The target was a KaiC-like domain-containing protein from Haloplanus, or possibly one domain of it. The site was a helical surface with a mix of hydrophobic and charged side chains. Every structure here is a computer model, and every binding outcome is a prediction drawn from those models, with nothing measured.

Target sequence: MVAGGGMGPDGDGASFAHALATLKEQGSALLVVGSVPEGMFADASATMLGDPSADPPRRRLVVTPGPNRSSAVRRLRETGPLSSEYARLITRGEKARSAAPARQSLDQARPRTHAIDGSIYDLGTTLGEVIEEFELFAGGLDAAEFRMAFDCLPTLLSAYGRETAFRFLHVVVAQARAVSGLVHFRLPRELDSELVRLFRPLFDATVELRIDDDGLGQRWHFRDRDLTSDWLPLERPSDDV

Starting binder: MKDLSDDDFLEFQQVKVLVRHAKRRIRKSNISKEELAEDLIDFVLDRFPPYLGPFEDYFKRIIKMARDVIKEILEED

The two are predicted to dock like this:
């Protein structure tokens, strides 16, 4: 195999590839950190929502603050079918008019959207129902078939504080693990911040994002293996949207 | 009656998740009751180290809840 051999890096490269493959085979929860613009996070998030050519298509949920709805729609459009059995959007803290989600357009240009006014009761209940519906449509979900991007952690921290946000994420992570989903949560803080240290134990890996002269990069920190990857380039999903 | 606390709601959701996971495990394998109990505890603990610093009291509550739920599942006779 000539895919990039090296010495110590070969050992590290093989360990990284194995760790990444394990996360996909089991489903996993990822924390995505770094002080990068929302657009760069959205690019990274799209790669985690899956390959748009997957067969069967991934079942994808984006949970996002209301003002960020257009970015979430774009990610869903780029990563697979938008019909309601494959794509769902939950918006938090937005008036339902712009989302008309329950009666949403059937033109298939937009994903079915669930507008929530902010309550963790409604958010948790709706999130659970979407997963159950995907499981019903699929006749059972395979490993990493369910994909989720959760953008709302900063707004939950502001509304409820650290302890309630942590307990809520524990529930969501457990729901995702029960169906072997591959899910990621945005926390736009530096890796060494107190807040990231507080939340990292919930997750199988932390993905650190950085912008440098060559573009968007990522570095993976695997909890179970205490393994940290080298800085890797992030594939640009906007290769001509 | 007073509104449910956020903590009560979240704990109830964890119970539902654990029960659902247990049903899947039973359907997929000939698992002994002891193996099921260990699997269910590991399911709750696998993404939570035994020590979580400021969340230690929450973690203890979740372990206690998990043990109670597992006991009920295993005693359905």
């Amino acid at each position: 195999m000539v895919a990039g051999g090296g010495m110590g890096p070969d050992g590290d490269g093989a360990s990284f590839a194995h760790a990444l493959a394990t996360l996909k085979e089991q489903g996993s929860a990822l924390l995505v950190v770094g002080s990068v613009p929302e657009g760069m996070f959205a690019d990274a998030s799209a790669t985690m929502l899956g390959d748009p050519s997957a067969d069967p298509p991934r079942r994808r949920l984006v949970v996002t603050p209301g003002p960020n709805r257009s970015s979430a729609v774009r990610r869903l459009r780029e990563t697979g079918p938008l019909s309601s059995e494959y794509a769902r959007l939950i918006t938090r803290g937005e008036k339902a008019r712009s989302a008309a989600p329950a009666r949403q357009s059937l033109d298939q240009a937009r994903p079915r959207t669930h507008a929530i006014d902010g309550s963790i009761y409604d958010l948790g209940t709706t999130l659970g129902e979407v997963i159950e519906e995907f499981e019903l449509f699929a006749g059972g979900l395979d490993a990493a078939e369910f994909r989720m991007a959760f953008d709302c952690l900063p707004t939950l921290l502001s509304a409820y504080g650290r302890e309630t946000a942590f307990r809520f994420l524990h529930v969501v992570v457990a729901q995702a693990r029960a169906v072997s989903g591959l899910v990621h949560f945005r926390l736009p803080r530096e890796l060494d911040s107190e807040l990231v240290r507080l939340f990292r134990p919930l997750f199988d890996a932390t993905v650190e994002l950085r912008i440098d002269d060559d573009g968007l990069g990522q570095r993976w920190h695997f909890r179970d293996r205490d393994l940290t990857s080298d800085w890797l380039p992030l594939e640009r999903p906007s290769d001509d949207v | 009656m007073k509104d449910l606390s956020d903590d009560d709601f979240l704990e109830f959701q964890q119970v539902k998740v654990l029960v659902r996971h247990a049903k899947r495990r039973i359907r997929k394998s000939n698992i002994s009751k002891e193996e099921l109990a260990e699997d269910l505890i590991d399911f709750v603990l696998d993404r939570f180290p035994p020590y979580l610093g400021p969340f230690e009291d929450y973690f203890k509550r979740i372990i206690k809840m998990a043990r109670d739920v597992i006991k009920e599942i295993l005693e359905e006779d």

The binder was a three-helix miniprotein of 77 residues, so any residue numbered above 77 belongs to the target. Each mutant was built on the best design so far, the incumbent, and compared with it.

The first mutant combined F to Q at position 43, F to L at 48 and F to E at 55, and was likely very detrimental to binding. These phenylalanines had rested on the target: F43 on R177 and A178, F48 on H170, and F55 on E163, F166 and L198. The mutant could not be placed reliably, perhaps because it shed so much aromatic surface at once.

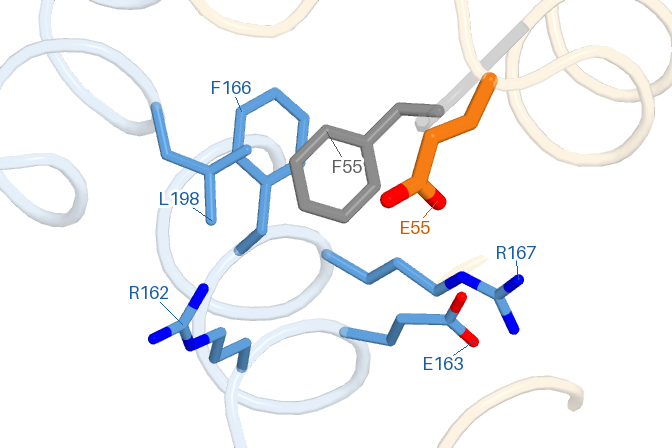
F to E at position 55, overlaid on the earlier pose near target E163, F166 and L198, with the old side chain gray, the new one orange and target residues blue. Each close-up shows one of several predicted models, with close polar atoms joined by dashes; the description keeps to bonds found in a majority of the models.

The mutant with R to Q at position 47 and Y to F at 58 was predicted to be strongly affinity-lowering. R47 had formed a salt bridge with target D204, despite lying near the positive R177 and R223, and Y58 had hydrogen-bonded to H170. Neither replacement could keep those bonds, but with no trustworthy pose the cause stayed open.

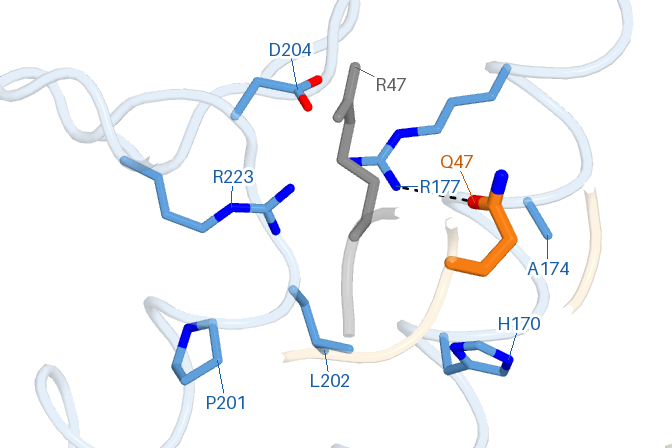
R to Q at position 47, with target R177, D204 and R223.

Applied to the incumbent, R to M at position 24 and P to L at 49 disfavored modeled binding. R24 had paired with target E135 and hydrogen-bonded to the backbone of A178, while P49, in a loop, lay against P201. The new pose was uncertain, though methionine could supply neither of arginine's polar contacts.

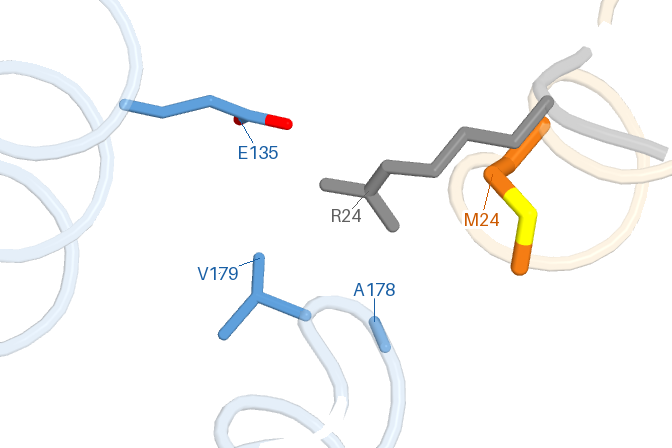
R to M at position 24, overlaid on the earlier pose beside target E135, A178 and V179.

D to Y at position 7 with Q to L at 13 was worth a look, because it improved predicted binding. In the first helix, Q13 had touched target V171, whereas L13 reached Y121 and G124 as well, a largely nonpolar patch suited to leucine. Y7 gave up aspartate's salt bridge to R167 and found no stable partner. The leucine looked the likelier contributor, though it was not tested alone. Both mutations were carried forward.

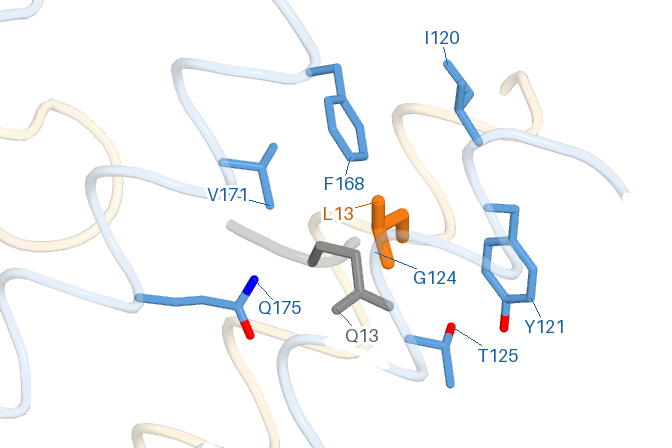
Q to L at position 13, with target Y121, G124 and V171.

With F to K at position 43 and L to F at 45, binding was presumably reduced. In the second helix, K43 traded packing on target A174 and A178 for a hydrogen bond to S180. F45 leaned on H170, where L45 had made a backbone hydrogen bond. Neighboring D46 also lost its packing on A174 and R177, so the new contacts may not have repaid the old.

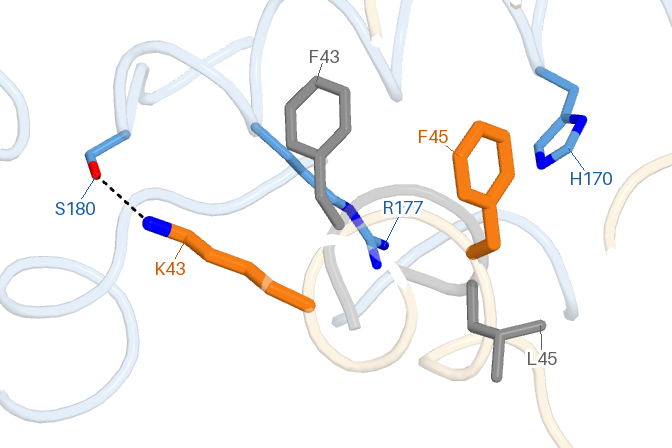
F to K at position 43 and L to F at 45, with the old binder overlaid on the new pose near target H170, R177 and S180.

For V to H at position 17, F to L at 43 and L to H at 45, predicted binding deteriorated sharply. V17 had sat against target Q175, F43 against A174 and A178, and the backbone of L45 had bonded to H170. No reliable complex emerged to show which change mattered.

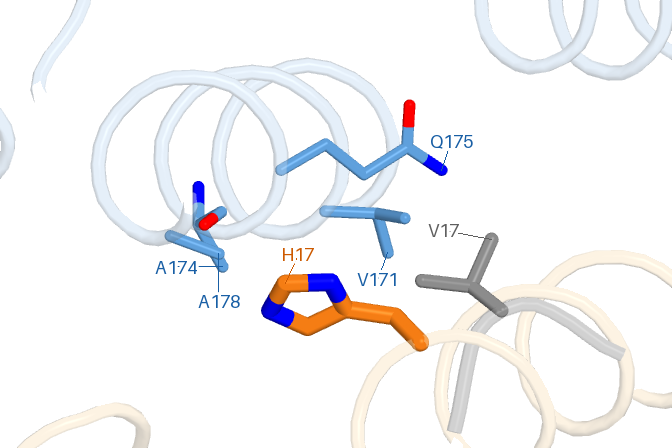
V to H at position 17, with target V171, A174, Q175 and A178.

Q to V at position 14 with L to M at 45 was likely detrimental to binding. The shorter V14 only grazed target V171, which glutamine had packed against, and M45 lost the backbone bond to H170. D46 also lost its salt bridge to R177, suggesting a looser hold by the second helix.

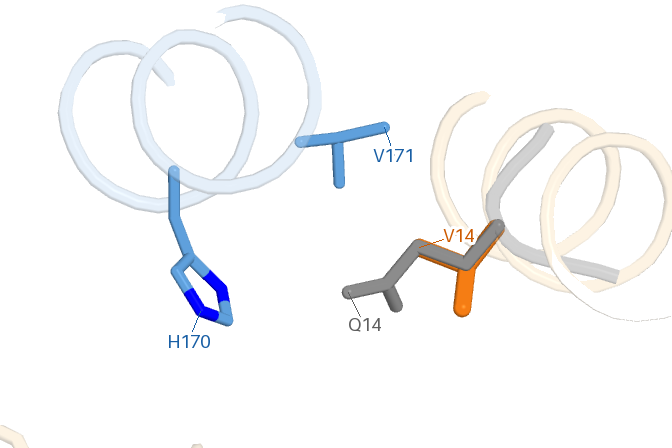
Q to V at position 14, with target H170 and V171.

The mutant with E to D at position 11 and R to V at 24 was classed as affinity-lowering in the model. D11 gained a salt bridge to target R167, but V24 lost arginine's links to E135 and the A178 backbone. Binder F48 also came off P201 and L202. One new ion pair apparently could not cover those losses.

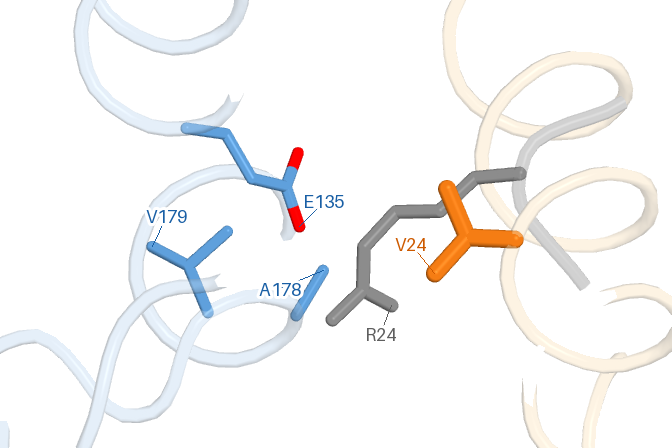
R to V at position 24, with target E135, A178 and V179.

Applied to the incumbent, F to K at position 9 and V to G at 17 favored predicted binding. K9 packed on target Y121, which phenylalanine had only brushed; lysine's long hydrocarbon stem can lie against a ring. G17 gave up the contact with Q175. Elsewhere, binder D6 met I120, Y7 met T164 and Q14 hydrogen-bonded to R167, so the first helix may have seated better. This mutant became the incumbent.

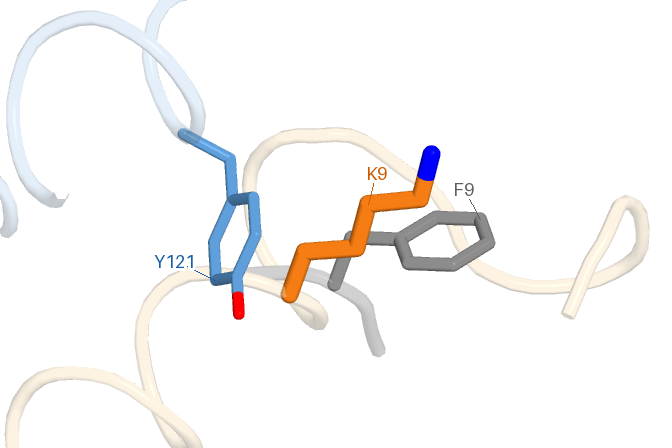
F to K at position 9, beside target Y121.

Y to N at position 7, D to Y at 42 and F to E at 55 deserved a look, because together they severely impaired modeled binding. Y7 had by now settled on target E163, T164 and R167, but N7 scarcely reached R167. Y42 found no partner, and E55 lost all of phenylalanine's packing. A carboxylate was plausibly a poor fit beside hydrophobic F166 and L198 and acidic E163.

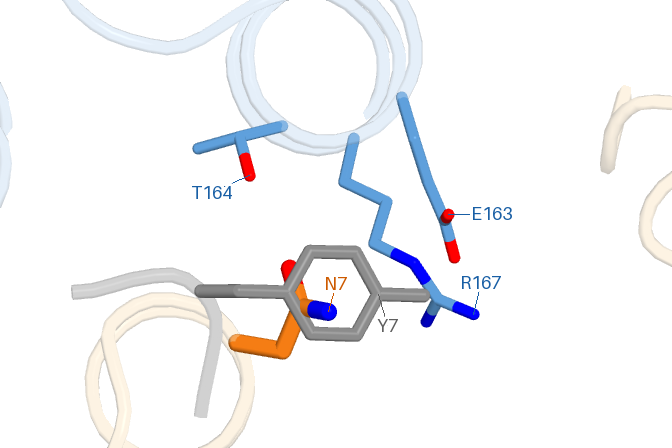
Y to N at position 7, with target E163, T164 and R167.

With D to E at position 8, E to N at 11 and F to W at 12, binding was expected to fall steeply. Positions 8 and 12 went from marginal contact to none that lasted. Neutral N11 lost the salt bridge that E11 had come to make with target R167, and binder Y7 and Q14 lost their hydrogen bonds to it too. A small network around that arginine seemed to have unraveled.

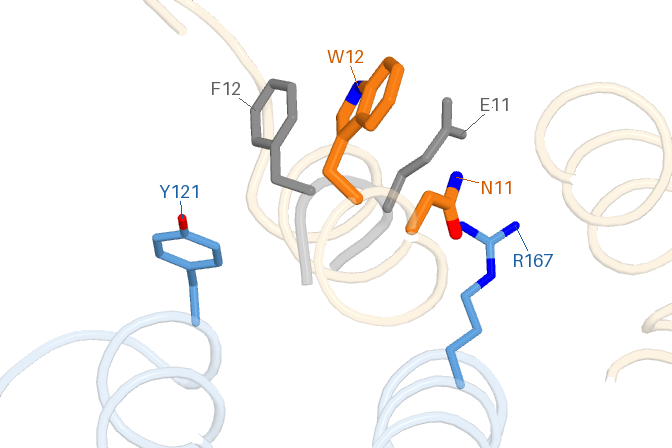
E to N at position 11 and F to W at 12, with target Y121 and R167.

For Q to N at position 14 and K to V at 16, computed binding deteriorated greatly. Position 16 made no steady contact either way. The shorter N14 exchanged a hydrogen bond to target R167 for bonds to Q175 and the V171 backbone, while binder Y7 and L10 lost contacts with R167. The new bonds may have come at the expense of the helix's fit.

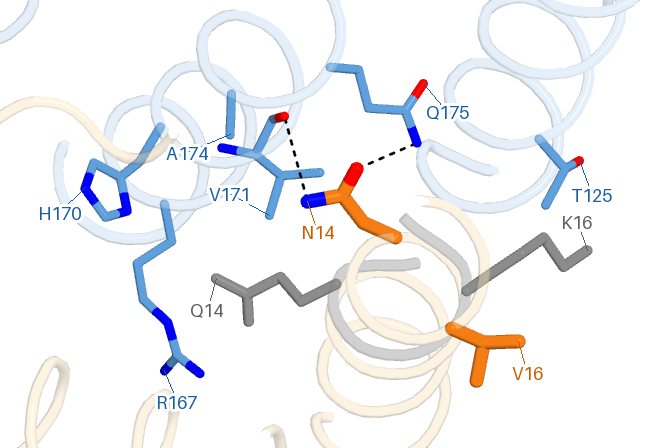
Q to N at position 14 and K to V at 16, with target R167, V171 and Q175.

L to Q at position 13, R to K at 27 and P to W at 49 were likely highly detrimental to binding. Q13 lost leucine's packing on target Y121, G124 and T125, W49 lost proline's on P201, and position 27 stayed out of contact. The binder shifted, consistent with losing two nonpolar footholds.

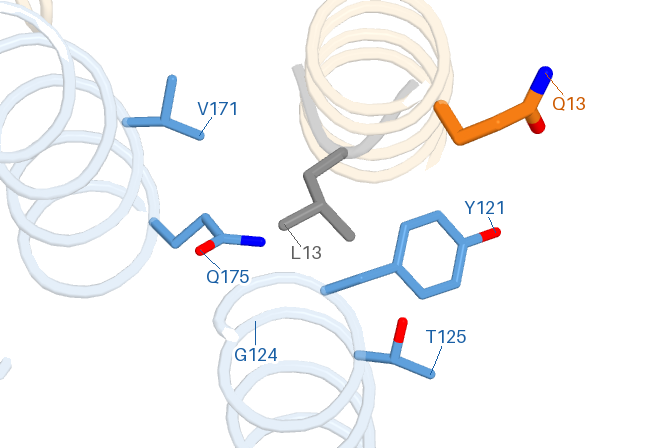
L to Q at position 13, with target Y121, G124 and T125.

The mutant with R to E at position 24 and I to L at 62 was predicted to be markedly affinity-lowering. Position 62 only skimmed target H170, before and after. E24 lost the salt bridge to E135 and probably faced repulsion from it. Binder R20 switched from E132 to E135, and E11 lost its pairing with R167.

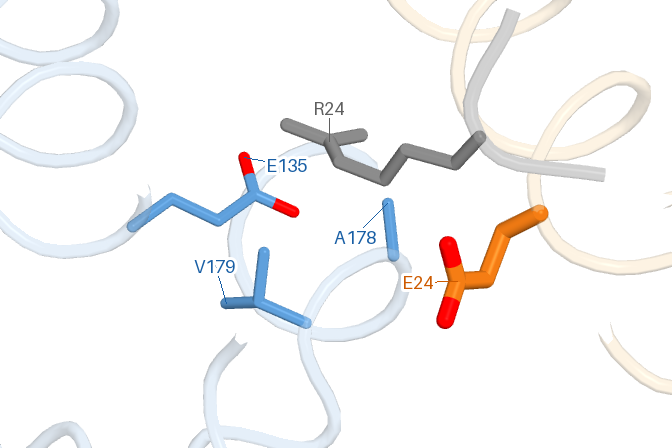
R to E at position 24, with target E135, A178 and V179.

Applied to the incumbent, H to R at position 21, P to L at 50 and Y to V at 58 favored modeled binding. H21 had simply rested on target A178. R21 kept that contact, added V179 and formed salt bridges with both E132 and E135, a good match for a long, positive side chain. L50 just reached P201. In the third helix, V58 still packed on R167 and H170 but lost F166 and the hydrogen bond to H170, so that bond was dispensable here. The whole binder shifted, making credit hard to assign. All three mutations were kept.

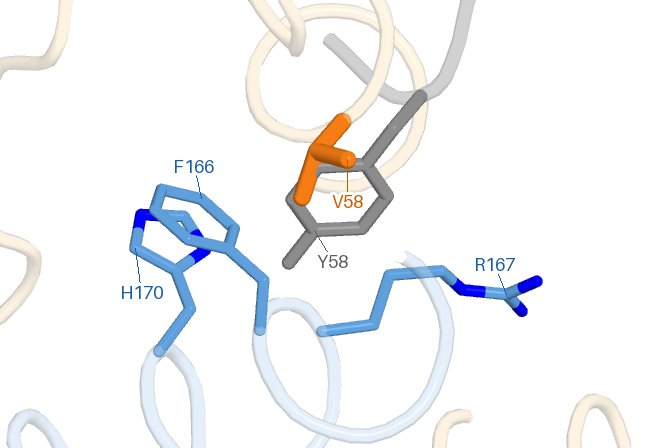
Y to V at position 58, with target F166, R167 and H170.

K to P at position 2, R to D at 24 and F to K at 55 merited a look, because they badly impaired predicted binding. K2 had no steady partner, but R24 had bridged target E132 and E135, and F55 had covered R162, E163, F166 and L198. No dependable pose was found. An acid facing two acids and a charge replacing an aromatic ring were both plausible causes.

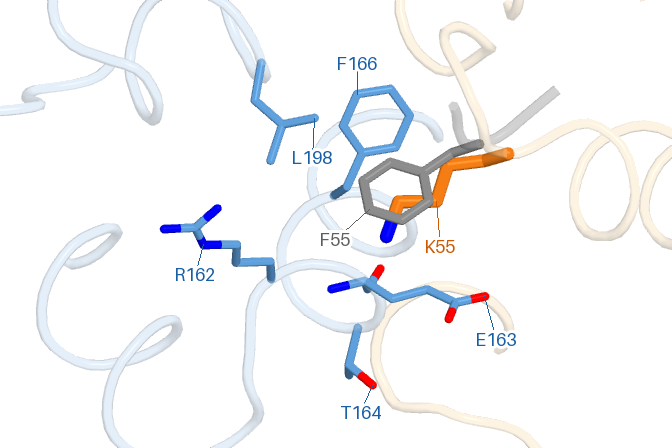
F to K at position 55, overlaid on the earlier pose near target R162, E163, F166 and L198.

With L to Y at position 18, P to Y at 49 and V to W at 58, binding was presumably much reduced. L18 had packed on target A174 and Q175, P49 on H170, V173 and L202, and V58 on R167 and H170. Three larger rings may have crowded the interface, though the model gave no firm placement to confirm it.

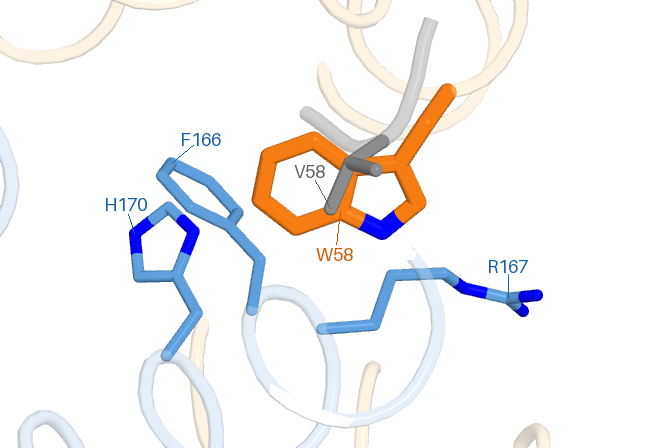
V to W at position 58, with target F166, R167 and H170.

The best design overall carried D to Y at position 7, F to K at 9, Q to L at 13, V to G at 17, H to R at 21, P to L at 50 and Y to V at 58. It was predicted to bind far better than the start, with a confidently modeled interface.

Final binder: MKDLSDYDKLEFLQVKGLVRRAKRRIRKSNISKEELAEDLIDFVLDRFPLYLGPFEDVFKRIIKMARDVIKEILEED

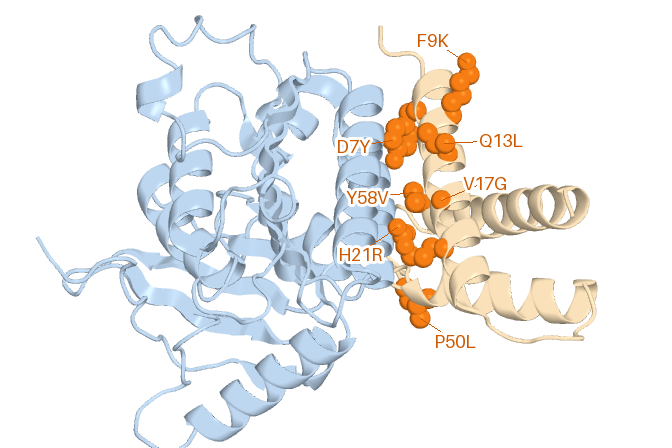
The final complex, with the target pale blue, the binder pale orange and side chains that differ from the start as orange spheres.

Mutations always came in groups, so preferences at single positions remain inferences. Along the binder's first helix, the predictions favored matching the target's charges: arginines at 21, 24 and 25 facing the E132 and E135 patch, and acids at 8 and 11 facing R167. They also favored Y7 and L10 on the nonpolar surface around target I120, Y121 and F168, with Q14 and L18 beside Q175. Leucine at 13 accompanied an early gain, though it was not among the final pose's main contacts.

Beyond that helix, the predictions favored hydrophobic cover, with binder F48, P49, V58 and F59 around target H170, and Y51 and F55 on F166 and L198. The changes to avoid, judging by these models, were neutral or acidic replacements for R24, a charge at 55, shorter side chains at 14 and bulkier ones in place of P49.